We began with a helical minibinder of 83 residues that had no well-defined place to sit on its target, human Neuralized-like protein 4 (NEURL4). Every structure and binding effect here was inferred by computation, and none was observed in an experiment.

The target sequence was: TLEFLENHGKNILLSNGNRTATRVASYNQGIVVINQPLVPQLLVQVRIDFLNRQWTSSLVLGVITCAPERLNFPASACALKRAAWLLRGRGVFHNGLKICEKFGPNLDTCPEGTILGLRLDSSGGLHLHVNGVDQGVAVPDVPQPCHALVDLYGQCEQVTIVNP

The binder started out as: SKEDLAKKLIELYKKALELVEKGASEEEIRKLLEEVVKIAEELGDEYLIDFAKLALEEFEDGDLDLLRYYIELALEYAEELLE

The predicted pose of the binder on its target:
């Protein structure tokens, strides 16, 4: 069963059998990780449950390639180095650098109720899904094993894992 | 103006890198990084704030490699904002 790991950002409260993550303070310290590594048959989906529009930036999605159970998470996903491949705004980032200027929709403008999905294809390409629609390959060859990551950053205060 | 604040932030980060390379006092560098945090908070940009606080934290921990890393991330981001 897909759940968020108990190891998470300091401002996260897990609920709903660890399928819902809420950021209960500030705008950061909101990293959560899915408990199973991505495999080609697995589509990990989260629904944006609650946004606070006082912030300008919103959630970050991505993958981490190191073992997440004992990782000391930084305040924001952008501080992860070689271990992470991130979707932020319209950009794709790795090792602190923007590697794709525009990919898919702007995550900073996704409304409450949006369902965001991550999966690997058979070639190791990372796909973003938005409300069930495959946006294509964001990252062509992600090292495996990797885990899906959500940073409840800025506007994003709550997400829930949903089944496909 | 927000543009003026961003330009000042960039100048202070570049000065911080210079001071670190020439071995300036820890107090001088700390005061400069604390001013960077203040300016980032005045700008109100969440990523600028995060990078500034991370830089100060790594300086206080004595990790100059990570300090340089976060300053470089902040500079790249701040310059994109001015475009």
């Amino acid at each position: 069963t897909l759940e968020f790991l108990e190891n998470h950002g300091k401002n996260i409260l897990l609920s709903n059998g660890n399928r819902t993550a809420t950021r209960v303070a500030s705008y950061n310290q909101g990293i959560v990780v899915i408990n199973q590594p991505l495999v080609p048959q697995l589509l990990v989906q989260v629904r944006i449950d609650f946004l606070n529009r006082q912030w300008t930036s919103s959630l970050v999605l991505g993958v981490i390639t190191c073992a997440p159970e004992r990782l000391n998470f930084p305040a924001s996903a952008c501080a992860l180095k070689r271990a992470a491949w991130l979707l932020r705004g319209r950009g794709v980032f790795h090792n602190g650098l923007k590697i794709c200027e525009k990919f898919g929709p702007n995550l900073d403008t996704c409304p409450e109720g949006t369902i965001l999905g991550l999966r690997l294809d058979s070639s190791g390409g990372l796909h973003l899904h938005v409300n069930g629609v495959d946006q294509g390959v964001a990252v062509p060859d992600v090292p495996q094993p990797c885990h899906a990551l959500v940073d409840l950053y800025g506007q994003c205060e709550q997400v829930t894992i949903v089944n496909p | 103006s927000k543009e003026d604040l961003a330009k000042k932030l960039i100048e202070l980060y570049k000065k911080a890198l210079e001071l670190v390379e020439k071995g300036a006092s820890e107090e001088e560098i700390r005061k400069l990084l604390e001013e960077v945090v203040k300016i980032a908070e005045e700008l109100g940009d969440e990523y600028l704030i995060d990078f500034a606080k991370l830089a100060l934290e790594e300086f206080e921990d004595g990790d100059l490699d990570l300090l340089r890393y976060y300053i470089e991330l902040a500079l790249e981001y701040a310059e994109e904002l001015l475009e």

Each mutant was built on the best design so far, which I'll call the incumbent, and compared with it.

The first mutant carried Y13F, V20I and V36I, and its predicted binding remained just as poor. These conservative substitutions removed a hydroxyl from helix 1 and enlarged a valine in each of helices 1 and 2. Neither version could be placed reliably on the target, so there were no contacts to compare. The starting design stayed.

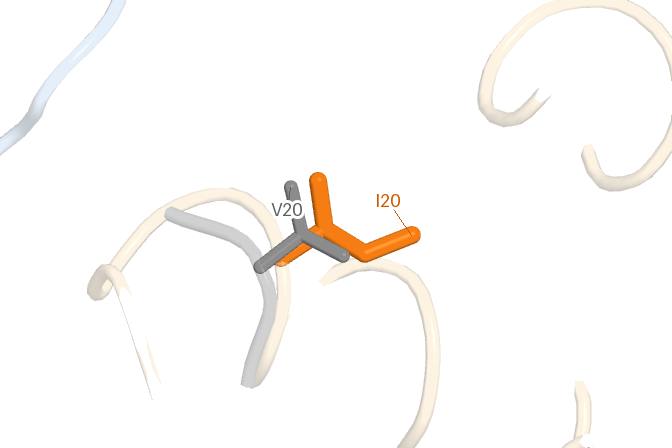
V20I, with the old binder overlaid on the new pose, the old side chain gray and the new one orange; target residues, blue in these close-ups, are too distant to appear. Only one of the repeated predictions is pictured each time, with dashes for its possible hydrogen bonds; the text goes by what most predictions agree on, which may be fewer bonds.

With K22E and E26Y, binding was likely to be equally poor. One substitution reversed a charge on helix 1, and the other exchanged an acid for an aromatic ring on helix 2. The binder still found no definite position, and neither was kept.

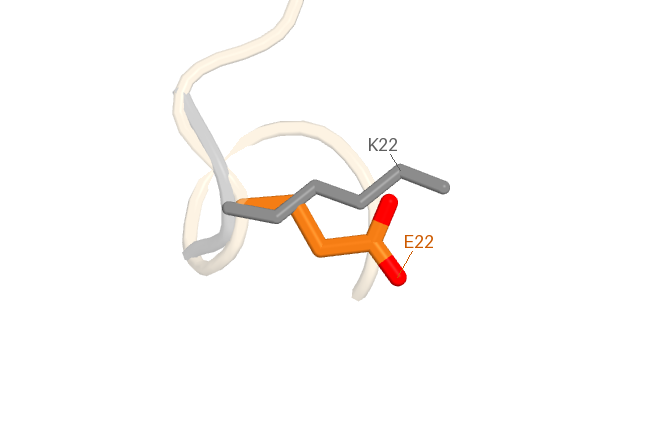
K22E, with the old binder overlaid on the new pose and no target residue near enough to draw.

The mutant with E46L and L66D was classed as strongly affinity-enhancing in the prediction. Where there had been no credible complex, there was now a defined interface. On helix 3, L46 nestled against the target's Y27, W55 and Y153, and made backbone hydrogen bonds to the target's T56 and Y153. On helix 4, D66 lay against the target's K81 and formed a salt bridge with it.

A leucine suits a cluster of aromatic rings because it can be buried without the cost of stripping water from a charge, while an aspartate complements a lysine. Either could have driven the gain, since they arrived together. This mutant became the incumbent.

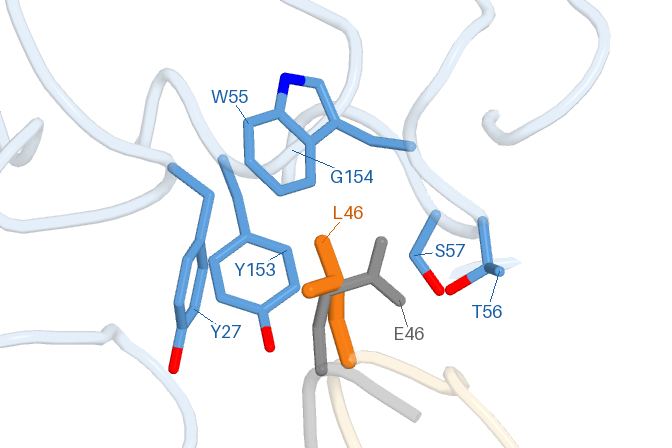
E46L among the target's Y27, W55, T56, S57, Y153 and G154.

Together, D50S, L54M, Y70E and E80A were predicted to render the binder far less potent at binding. Consider what the original residues had been doing. D50 had hydrogen-bonded to the target's Y27, S76 and Y153. L54 and Y70 had rested on the target's A79, with Y70 also reaching K81, and E80 had formed a salt bridge with the target's K98.

The mutant sat differently. M54 now occupied the target's aromatic cluster, S50 hydrogen-bonded to the backbone of the target's Q54, E70 bonded to its T56 and S57, and A80 had no lasting partner. Giving up so many interactions at once plausibly undid the earlier arrangement. The incumbent stayed.

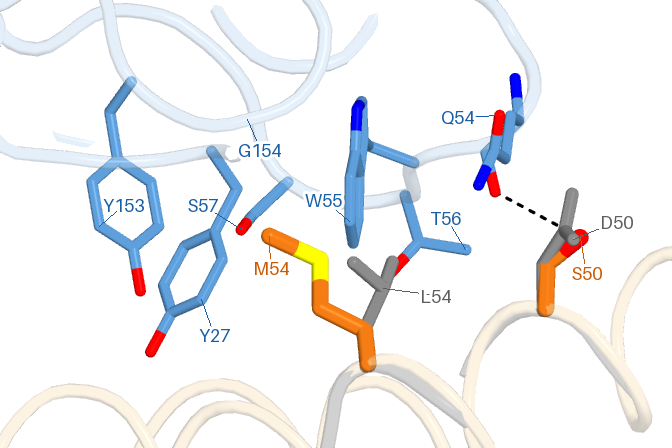
D50S and L54M, with the old binder overlaid on the new pose, near target residues including Y27, Q54, W55 and Y153.

G44H, Y47W, L54I and Y70W probably impaired binding severely, according to the modelling. G44, in a loop, had only grazed the target's T56, but Y47 on helix 3 had fitted against the target's S57, C78, R88 and Y153, and L54 and Y70 had covered its A79. Afterwards, no dependable placement remained. The tryptophans may have been too bulky, or the loop may have needed glycine's flexibility, but no single cause was isolated. All four were dropped.

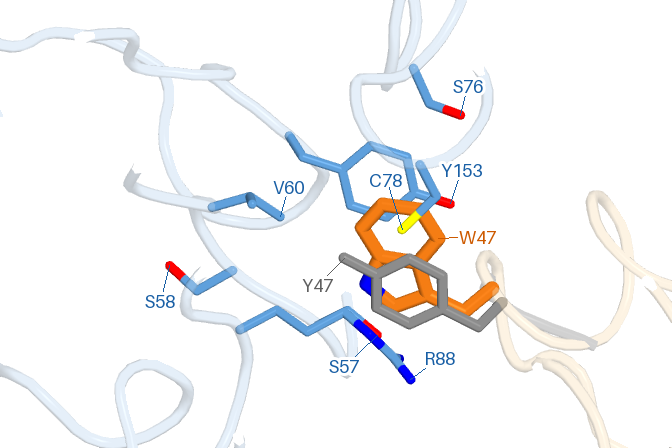
Y47W with target residues including S57, C78, R88 and Y153.

Compared with the incumbent, the binder carrying L46E, E58A and D66W showed a loss of predicted affinity. It shifted on the target, and E46 no longer engaged the aromatic cluster. A58, on helix 3, lost a faint contact with the target's K81, while W66 leaned on the target's L97 in place of the salt bridge. That new hydrophobic contact apparently could not make up for the losses, and the incumbent held.

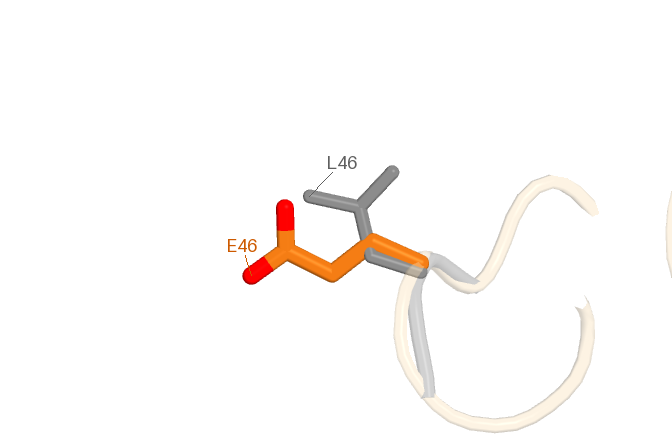
L46E, with the old binder overlaid on the new pose and no target residue within drawing distance.

After L46E, E58W and D66E, modelled binding deteriorated sharply, and the binder no longer settled anywhere convincing. Notice that position 66 was still acidic. Keeping that charge was not enough when the leucine was gone and a large ring stood at 58, which had lain at the edge of the target's K81. This mutant was set aside.

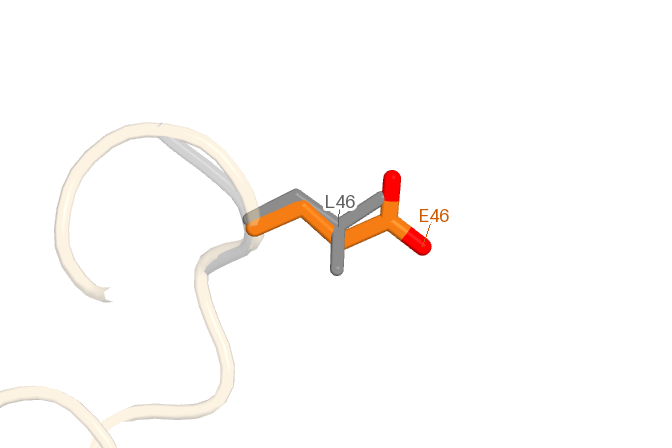
L46E in an overlay of the old binder on the new pose, with no target residue close enough to show.

With L46E, D65E and D66Q, binding was expected to be poorer. This time E46 stayed in the aromatic cluster and hydrogen-bonded to the backbone of the target's T56 and S57. The neutral Q66 merely brushed the target's K81, and the binder's Y70 also lost touch with that lysine. Position 65 had no regular partner either way.

Elsewhere, the binder's Y69 gained contact with the target's G96, and its E76 formed a salt bridge with the target's K98. So new contacts did not guarantee a better design. Burying a carboxylate and losing the K81 salt bridge may have outweighed them, and the incumbent stayed.

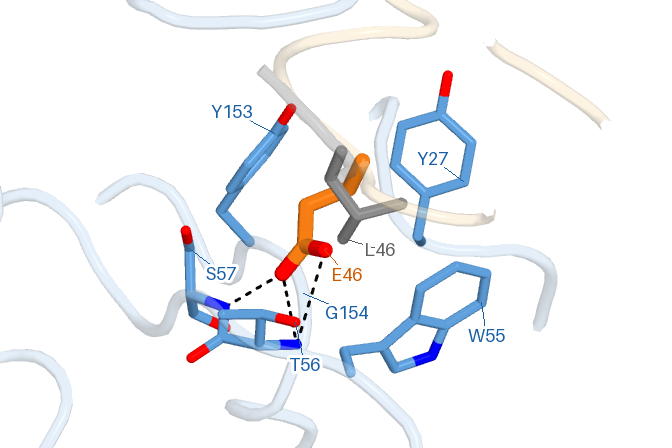
L46E beside the target's Y27, W55, T56, S57, Y153 and G154.

The mutant with F51Y, D61R, E72Q and E76M was computed to be affinity-enhancing. On helix 3, Y51 preserved phenylalanine's contact with the target's C78 and added a hydrogen bond to its R88, as a hydroxyl allows. On helix 4, E76M removed a negative charge that had sat near the target's E101. Positions 61 and 72 stayed out of contact, and D66 lost its close packing against the target's K81 while keeping the salt bridge. The new hydrogen bond and the reduced repulsion were both plausible contributors, and all four substitutions passed into the new incumbent.

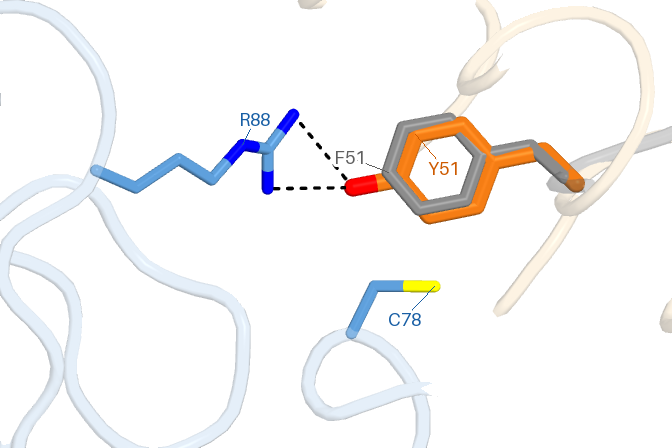
F51Y with the target's C78 and R88.

K53Q and Q72K left the binder about as potent as before in predicted binding. Q53, on helix 3, now skimmed the target's Y27, while position 72 remained unengaged. So light a touch seemed to count for little, and neither was kept.

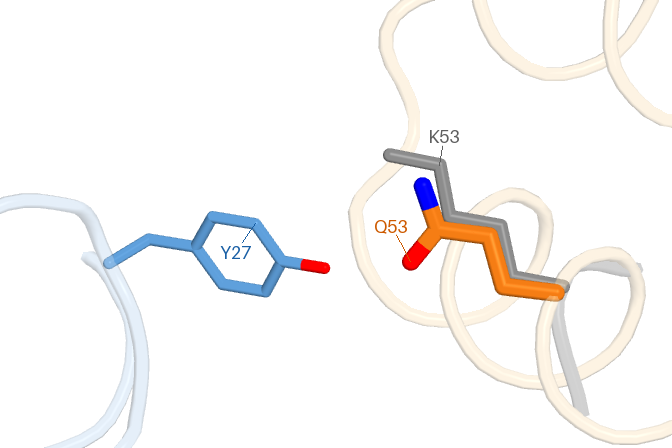
K53Q with the target's Y27.

E41K and K53Q probably made little difference to computed binding. Position 41, on helix 2, had no stable contact with either charge. Q53 again grazed the target's Y27, and the binder's Y47 gained a hydrogen bond to the target's R88 without evident benefit. The incumbent was unchanged.

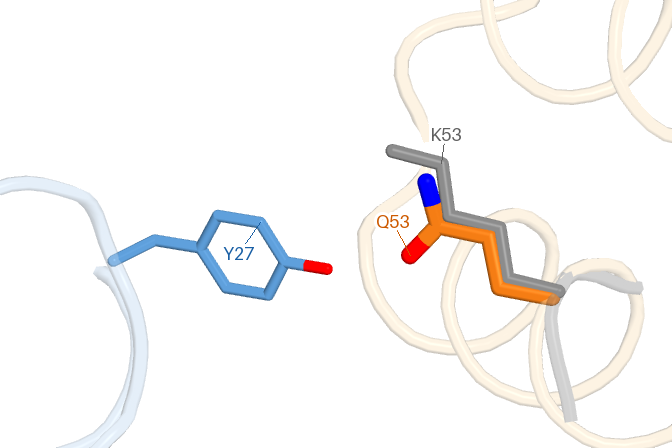
K53Q beside Y27 of the target.

Against the incumbent, the binder carrying E42K, Q72K, E79K and E83K showed essentially no change in predicted affinity. None of these positions had held on to the target before. Now K72 just reached the target's L97, and the binder's Y69 met its N95. A large shift in charge was tolerated, perhaps because it lay mostly outside the interface, but it was not carried forward.

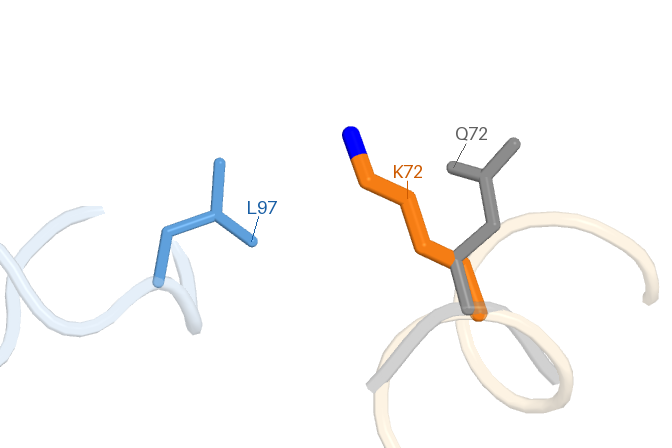
Q72K with the target's L97.

After V20L and Q72K, modelled binding remained comparable. Neither the helix 1 position nor the helix 4 position engaged the target consistently, before or after, and the incumbent stood.

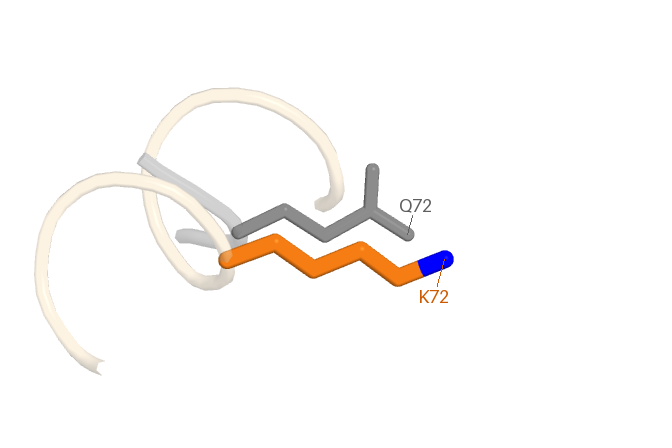
Q72K, with no target residue near enough to draw.

With E41K, E42Q, L43S and M76L, binding was predicted to be slightly better. The three helix 2 positions stayed off the interface, while L76 made a glancing contact with the target's L97 that methionine had lacked. The contacts did not clearly explain this small gain, but the mutant became the incumbent.

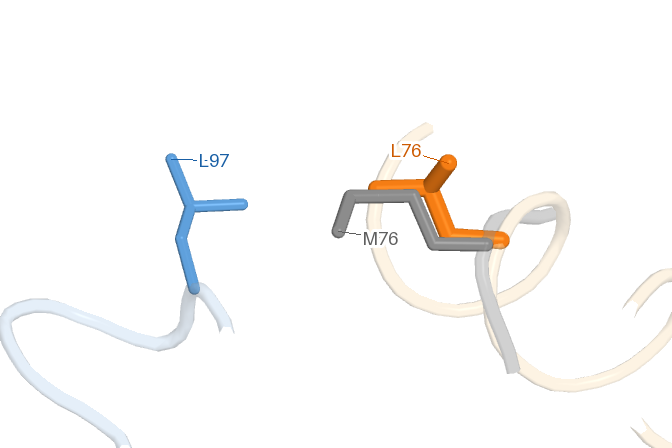
M76L with the target's L97.

That was the best design overall, with predicted binding far better than at the start and a confidently modelled interface. Relative to the start, it carried E41K, E42Q, L43S, E46L, F51Y, D61R, L66D, E72Q and E76L.

Its sequence was: SKEDLAKKLIELYKKALELVEKGASEEEIRKLLEEVVKIAKQSGDLYLIDYAKLALEEFERGDLDDLRYYIQLALLYAEELLE

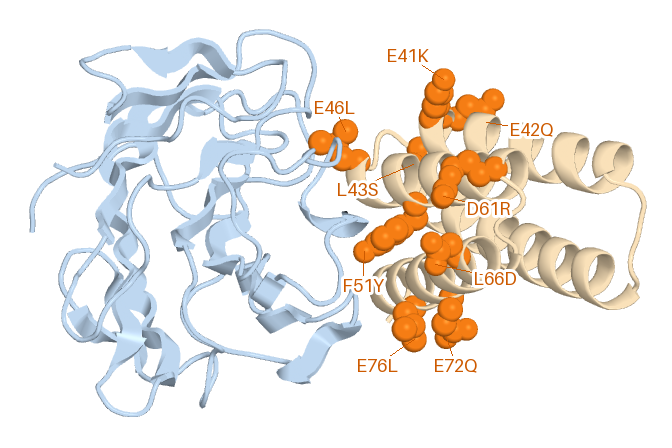
The whole final complex, with the target pale blue, the binder pale orange and the side chains that differ from the start as orange spheres.

So what did this target want from a binder? On helix 3, the predictions favored a leucine at 46 against the target's Y27, W55 and Y153, with an aspartate at 50 hydrogen-bonding alongside. Tyrosines at 47 and 51 met the target's C78 and R88, and a leucine at 54 covered its A79. On helix 4, the favored design had an aspartate at 66 for the target's K81, a tyrosine at 69 for its K81 and N95, a leucine at 73 for its G96 and L97, and a glutamate at 80 for its K98. Position 76 was best uncharged and hydrophobic, perhaps because of the target's nearby E101.

The predictions argued against a charge at 46 combined with loss of the aspartate at 66, and against the combinations that stripped the acids from 50 and 80 or put tryptophans at 47 and 70. Adding lysines outside the interface offered little. Because substitutions always came in groups, these preferences were better supported as a set than one residue at a time.